This document concerns a nanobody aimed at AP4A hydrolase from an unclassified member of the Microgenomates group, with residues numbered sequentially along each chain.

Target sequence: MRRVFSAGGAVFKIDRGETLWLIYRAKPSELYPEEIWRLPKGVIDQGESTESAAVREVQEETGVKAEVVKKIVDQRLVFKPRGESEKLFKVVSYFLMRGISEPDNPFSGEETAEVAWRSYKEARQRLSYAGEKKVLDLAAQLV

Starting nanobody: DVQLQASGGGSVQAGGSLRLSCVASQNLSVFIGMGWYRQVPGSQRERVALIRGTSTSYAGSVEGRFTISRDNAKNSIYLQMNNLKPEDSAVYYCRARLNYAYWGQGTQVTVSS

A model of the two together, with the target as the first chain:
Amino acid sequence: MRRVFSAGGAVFKIDRGETLWLIYRAKPSELYPEEIWRLPKGVIDQGESTESAAVREVQEETGVKAEVVKKIVDQRLVFKPRGESEKLFKVVSYFLMRGISEPDNPFSGEETAEVAWRSYKEARQRLSYAGEKKVLDLAAQLV
Amino acid sequence: DVQLQASGGGSVQAGGSLRLSCVASQNLSVFIGMGWYRQVPGSQRERVALIRGTSTSYAGSVEGRFTISRDNAKNSIYLQMNNLKPEDSAVYYCRARLNYAYWGQGTQVTVSS
């Protein structure tokens, strides 16, 4: 069983007294043509700390520069990716992160079709995966 | 543990062609995916092309001009770059995903007008 190690975050900002959370819509692909909203995350570079990977992946996927506040959870998943014959064991390290700056222009990332800041309720409703909703729930309790 | 060596960069005039090579220390079948990225000083690395199984994808700026391919017998992937433009000038890196992401050392591509 192949193993993959990833890091990412639940990124918040305070806008006029309201806490907003960063989510993004993935670019559709042949294997995943449906609309998918996610927390930013990605594969850790060899030799990179999980915190550094989370900061880098948030910036790569959304254009947002963020700083780590604290660790939320390590999420462990076993699944068979679409179009593959073998199951994958994935560990995602999620961090609570504060947004520091945003890109000046609409962001266009490697797998990112759209970036959005939403209230907790709206972000939770919009996220496509139950596991990421749970991460957001934990993150919101820490803010 | 995973080592990638990129080569094939150089200087070429606009409209020219180059072929980049990336040799892996392991059989390519172990990787979830592989690809080529490029970076101009002061900018973030930009994805150029990905190959995963039989599926390929390209950045819009290179689609139709660049082709990623692989040769499992040589543990290598390639990037055929045709109709090169000055905007394609960058350091090119190969990347492979297994349990982590692994990067090759860069190879410089310079396209003069």

Everything said here about structure, contacts and binding is inferred by computation, not observed in an experiment.

The first step combined two mutations, I32V in CDR1 and Y100F in CDR3. In the starting design, the binder's I32 packed on the target's R2 and L88, while its Y100 lay against F5, I44 and Q46. The pair is predicted to be neutral, so the starting design remained the best design so far. V32 kept R2 but lost L88, and F100 held all three of its neighbors. Phenylalanine differs from tyrosine only in lacking the hydroxyl, so that group probably contributes little here.

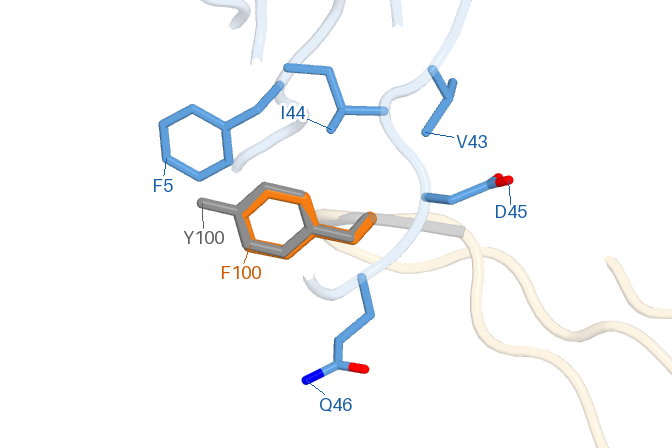
Y100F in close-up, with the old side chain in gray, the new one in orange and the target's F5, I44 and Q46 among the residues in blue. These views use one predicted model apiece and draw its polar contacts as dashes; some don't hold up in repeat predictions, and the text doesn't count them.

The second step made a single mutation at the same CDR3 position, Y100L, again replacing a tyrosine that touched F5, I44 and Q46. Binding is predicted to be essentially unchanged, and the best design so far stayed as it was. L100 still covered F5 and I44 but no longer reached Q46. Both of the target residues it kept are hydrophobic, which may be why a greasy side chain without a ring could stand in for tyrosine.

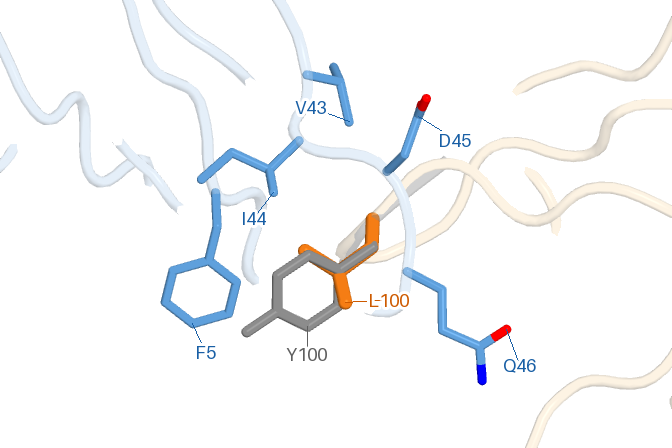
Y100L beside the target's F5, I44 and Q46.

The third step paired N99D with A101L, both in CDR3. N99 shared a backbone-to-backbone hydrogen bond with the target's F5 and also packed on it; A101 made backbone hydrogen bonds with I44 and Q46 and rested on D45. In the prediction this variant came out level with the best design so far, which was kept. D99 added a salt bridge with R3, and L101 gained contact with V43, while the backbone hydrogen bonds survived at both positions. The new contacts brought no predicted gain, and the contacts alone do not say why.

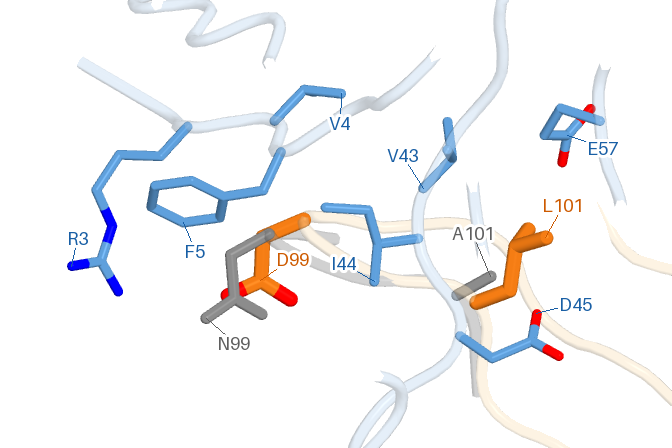
N99D and A101L, shown with the target's R3, F5, V43 and D45.

The fourth step returned to N99 and Y100 with N99G and Y100I. The residues being replaced were the asparagine bonded to F5 through its backbone and the tyrosine packed on F5, I44 and Q46. Together the mutations are predicted to diminish binding, and they were not carried forward. I100 touched the same three target residues as before, and G99 kept the backbone bond to F5 while adding one to R3, but G99 had no side chain to pack on F5. Elsewhere, the binder's Q44 lost its contact with the target's Q59. Glycine's flexibility may have cost the loop some order, though the pair cannot be separated.

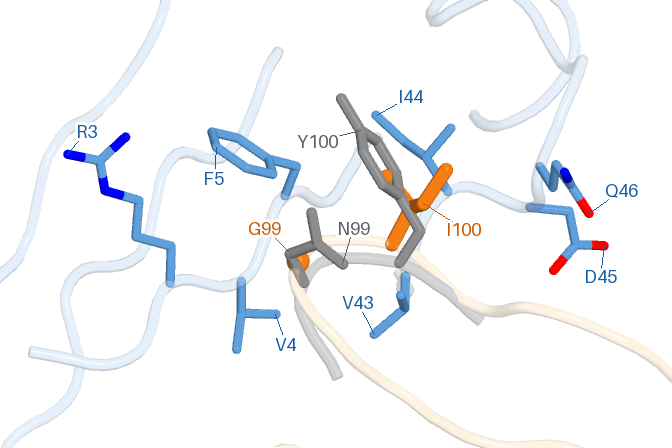
N99G and Y100I near the target's R3, F5, I44 and Q46.

The fifth step tested Y100M alone, once more exchanging the tyrosine that covered F5, I44 and Q46. This mutation came out behind in the prediction, leaving the best design so far in place. M100 packed only on F5, having lost both I44 and Q46. Methionine is hydrophobic but long and flexible, so it may hold this surface less firmly than leucine or an aromatic ring.

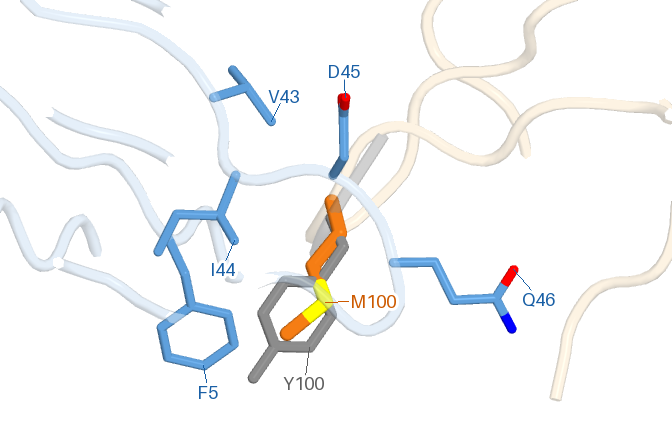
Y100M against the target's F5, I44 and Q46.

The sixth step joined R95F to Y100S, both in CDR3. R95 made only slight contact with the target's V43, whereas Y100 had its usual three neighbors. The double variant is predicted to be strongly deleterious and was set aside. The model no longer placed the binder reliably, so no new contacts can be read from it. Serine is small and polar, a poor replacement for a large ring over F5 and I44, but R95F changed at the same time and may share the blame.

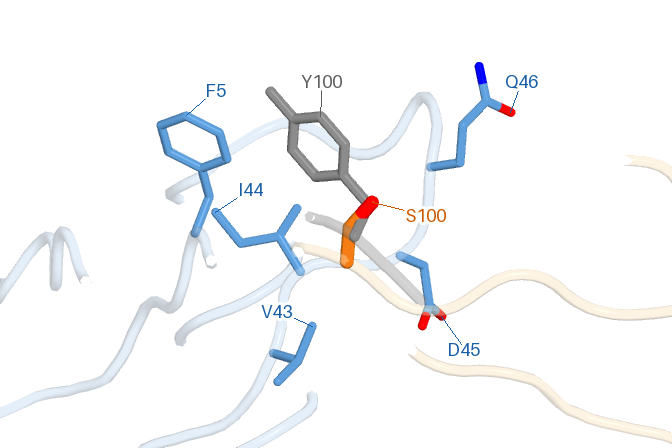
Y100S, laid onto the earlier design's pose, with the target's F5, I44 and Q46.

The seventh step combined F31M in CDR1 with A101G in CDR3. F31 only grazed the target's R2; A101 held I44 and Q46 through backbone hydrogen bonds and packed on D45. The pair is predicted to boost binding, and both mutations were carried forward into a new best design so far. G101 retained the two backbone hydrogen bonds while giving up the packing on D45, and M31 had no lasting contact. Around them, the binder's R47 gained a salt bridge with the target's E60, R52 exchanged E84 for E111, and I32 reached V4. A smaller residue at 101 may let the loop sit closer, but the gain cannot be assigned to either mutation.

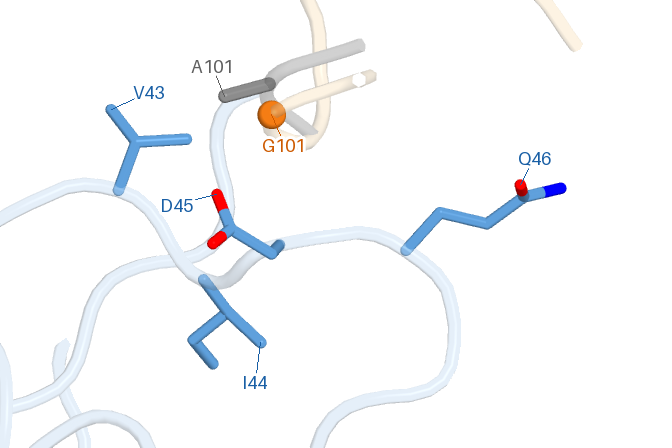
A101G beside the target's I44, D45 and Q46.

The eighth step introduced S57I in CDR2 and R95Y in CDR3. In the design now being modified, S57 lightly brushed the target's E110, while R95 formed salt bridges with D45, E57 and E60, despite lying near the like-charged R56. The two changes are predicted to destabilize the complex, and neither was kept. I57 did no more than S57 had, and Y95 retained just a slight touch on D45. The salt bridge between the binder's R47 and E60 also disappeared. Tyrosine carries no positive charge to answer those acids, a likely reason for the decline.

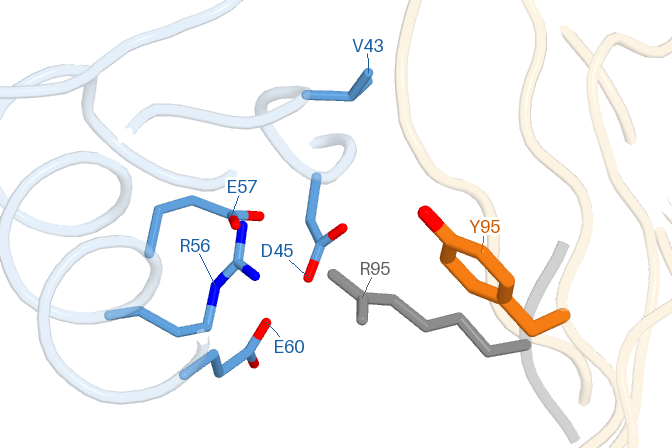
R95Y with the target's D45, R56, E57 and E60.

The ninth step changed two CDR3 tyrosines at once, Y100G and Y102L. Y100 was packed on F5 and I44 at this stage, and Y102 on Q46. The prediction put this variant far behind the best design so far, which stood. No dependable arrangement of the complex emerged, so its contacts cannot be compared. Glycine removes the whole side chain from the F5 and I44 surface, which probably hurts, but this step alone cannot show how much of the loss belongs to position 102.

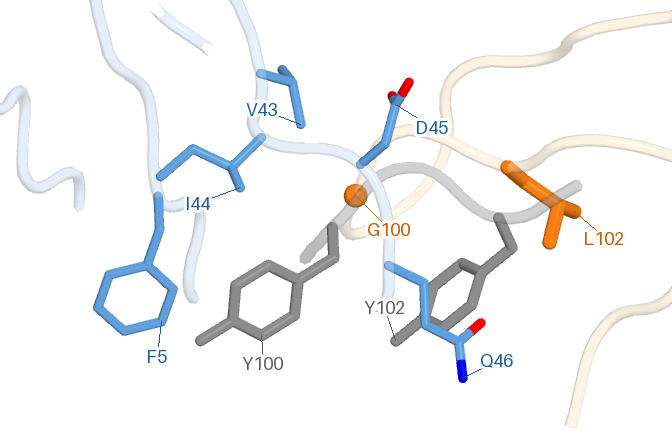
Y100G and Y102L near the target's F5, I44 and Q46.

The tenth step paired L50F in CDR2 with R97H in CDR3. L50 packed on the target's E110, and R97 on V43. Predicted binding fell, and the pair was dropped. F50 found no lasting partner on the target, and H97 had only a faint contact with V43. The binder's R47 and R52 also lost their salt bridges with E60 and E111. The larger ring at position 50 may have fitted poorly, though the effects of the two mutations remain entangled.

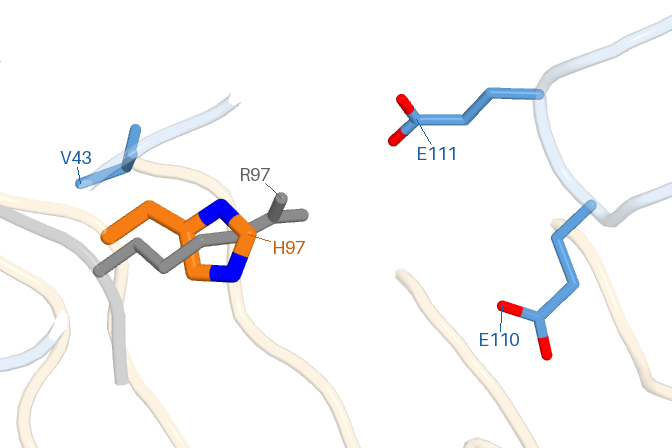
R97H beside the target's V43, E110 and E111.

The eleventh step altered CDR1 through V30E and I32Y. V30 made slight contact with the target's R2, and I32 packed on V4. The outcome is predicted to be neutral, so the best design so far was left unchanged. E30 came near the target's E86, which has the same charge, while Y32 gave up V4 for a light touch on R2. This edge of the interface seems to contribute modestly, since losing a hydrophobic contact there made little predicted difference.

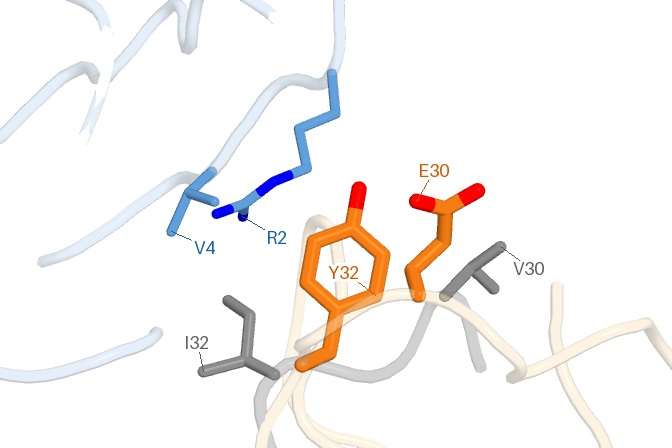
V30E and I32Y with the target's R2 and V4.

The twelfth step put N99Y and Y100V together in CDR3. N99 was bonded to F5 through its backbone and packed on it, and Y100 covered F5 and I44. This combination is predicted to diminish binding severely and was rejected. Y99 kept the backbone bond but moved its packing to V4, and V100 left F5 and I44 for D45 and Q46. R97 gained salt bridges with E57 and E60, while R47 lost its salt bridge with E110. Valine may be too small to fill the tyrosine's place, with the bulk at 99 a possible second cause.

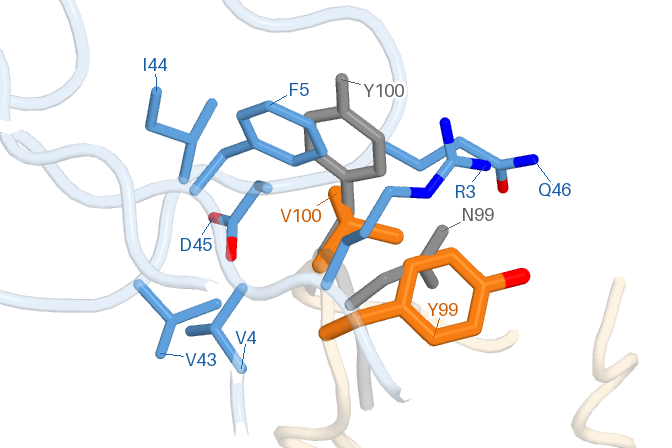
N99Y and Y100V among the target's V4, F5, D45 and Q46.

The thirteenth step coupled N99V with G101Y. N99 had its backbone bond to F5 and its packing there, and G101 made backbone hydrogen bonds with I44 and Q46. The variant is predicted to be highly deleterious, and the best design so far was retained. The model gave no trustworthy position for the altered loop. A bulky tyrosine where glycine had fitted may crowd the backbone contacts, but the valine at 99 could be equally responsible.

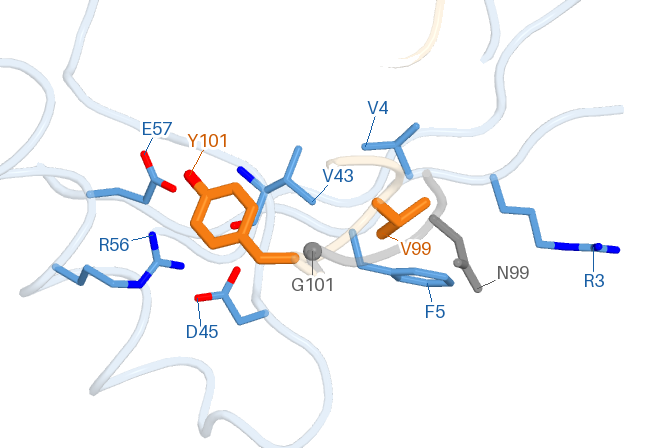
N99V and G101Y, laid onto the earlier design's pose, with the target's F5 and D45 among the residues drawn.

The fourteenth step made Y102L by itself, replacing the CDR3 tyrosine that packed on Q46. This single mutation is predicted to destabilize the complex greatly, and it was discarded. Again, no reliable placement was available to show what L102 might touch. Leucine is hydrophobic but neither aromatic nor able to hydrogen bond through its side chain, so one of those tyrosine features probably matters beside the polar Q46. The result also shows that Y102L was enough on its own to cause a large predicted loss when it was paired with Y100G.

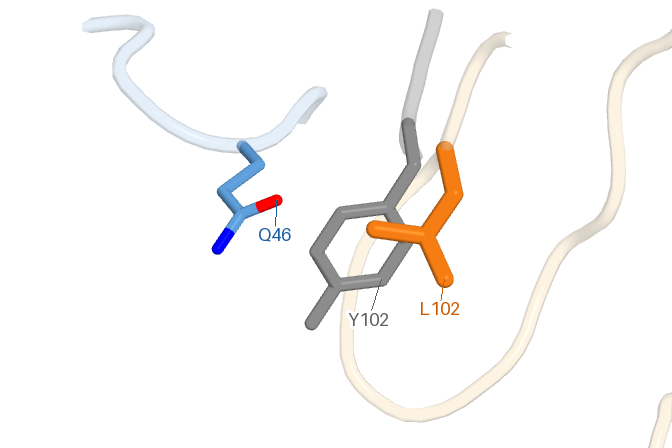
Y102L next to the target's Q46.

The fifteenth step brought S55T and S57F into CDR2. S55 had no steady contact with the target, and S57 only skimmed E110. The double variant came out ahead in the prediction and became the best design so far, carrying both mutations forward. T55 still touched nothing consistently, whereas F57 packed on G109 and E110. Some contacts were lost elsewhere, including I32 on V4, R97 on V43 and the salt bridge between R47 and E60. The broad new surface of phenylalanine is the likelier source of the gain, though S55T was not tested separately.

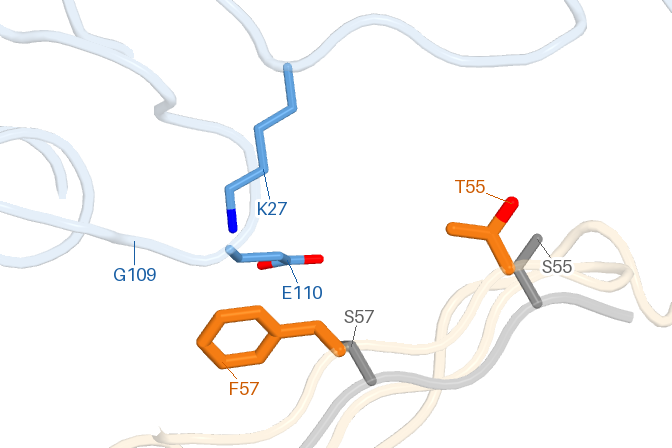
S55T and S57F with the target's K27, G109 and E110.

The sixteenth step combined F57H in CDR2 with N99F in CDR3. F57 was packed on G109 and E110, and N99 both packed on F5 and shared a backbone hydrogen bond with it. Predicted binding dropped sharply, so neither mutation was adopted. H57 retained only a slight touch on E110. F99 kept the backbone bond and packed on both R3 and F5, while R47 lost a hydrogen bond to the backbone of E60. The smaller, more polar histidine may account for some of the loss, but the contacts do not explain its size.

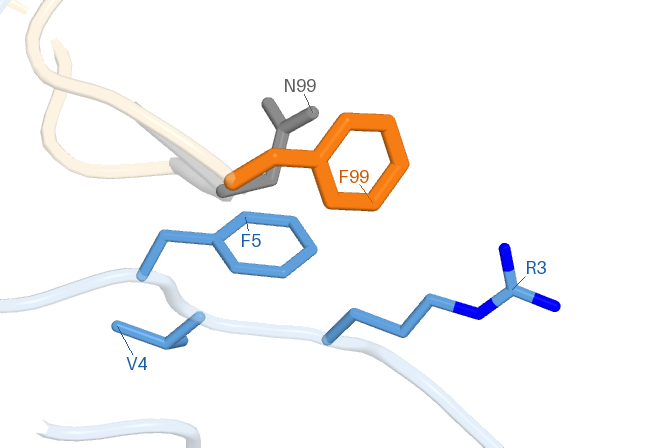
N99F beside the target's R3, V4 and F5.

The seventeenth step made one mutation, R97E in CDR3, reversing the charge of an arginine that formed a salt bridge with the target's E110. It is predicted to be beneficial, and it was carried forward. E97 packed on V43 instead. R47 gained a salt bridge with E111, L50 shifted from E110 to E111, and I32 regained V4; R95 lost its salt bridge with E57, and F57 its contact with G109. Giving up a favorable charge pair would not ordinarily suggest an improvement, and the contacts do not clearly explain this one.

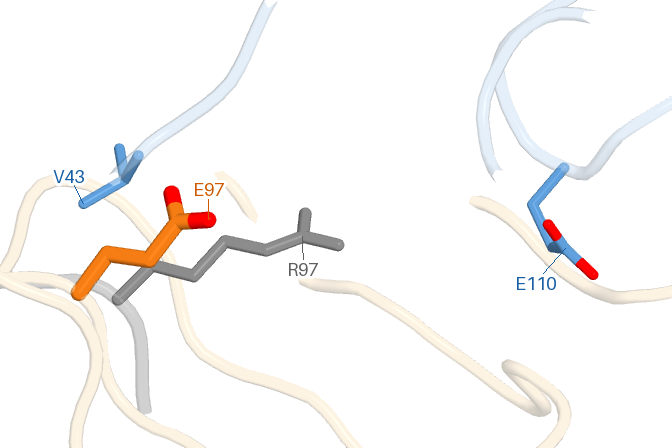
R97E with the target's V43 and E110.

That variant is the overall best design, predicted to bind far better than the starting one. It carries F31M, S55T, S57F, R97E and A101G.

Final nanobody: DVQLQASGGGSVQAGGSLRLSCVASQNLSVMIGMGWYRQVPGSQRERVALIRGTTTFYAGSVEGRFTISRDNAKNSIYLQMNNLKPEDSAVYYCRAELNYGYWGQGTQVTVSS

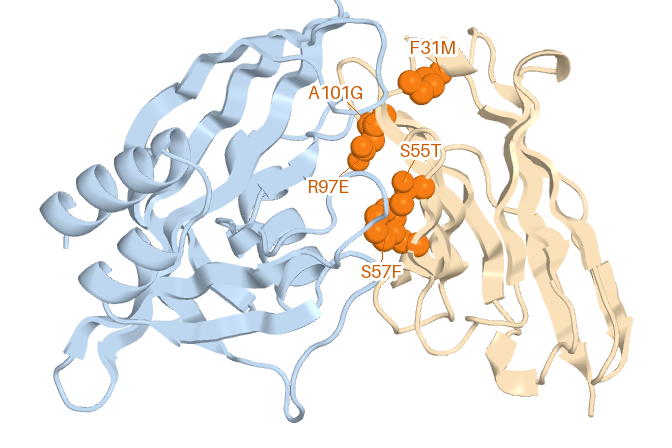
The whole final complex, with the target in pale blue, the nanobody in pale orange and the side chains that differ from the start as orange spheres.

What this target appears to want is a CDR3 that lies along F5, I44, D45 and Q46, supported by positive charge facing its acidic residues. At position 100, the predictions favor a side chain that covers F5 and I44: tyrosine serves well, and leucine matched it alone, as did phenylalanine alongside I32V. Methionine was worse by itself, and serine, glycine and valine appeared only in pairs that fared far worse. Y102 is best kept, since leucine there was severely damaging on its own.

Position 99 joins F5 through its backbone. Asparagine is the safe choice, and aspartate was tolerated alongside A101L; tyrosine, valine and phenylalanine all came with large predicted losses, though always beside another mutation. At 101, a small residue looks prudent: glycine belonged to a successful pair, and tyrosine to a failed one, although leucine was neutral in its pair.

Arginines at 47, 52 and 95 suit the acids around them. In the final model, R47 bridges E61, E110 and E111, R52 bridges E111, and R95 bridges D45. Replacing R95 with an uncharged aromatic accompanied losses both times. More positive charge is not always better, however, as glutamate at 97 improved on arginine. In CDR2, phenylalanine at 57 offers useful packing on E110 and E111, while isoleucine and histidine there were found only in weaker pairs. CDR1 position 32 seems more forgiving, with valine and tyrosine both neutral in combination. Overall, the predictions favor keeping the two CDR3 tyrosines and the arginines at 47, 52 and 95, and avoiding bulk at 99 and small or polar replacements at 100.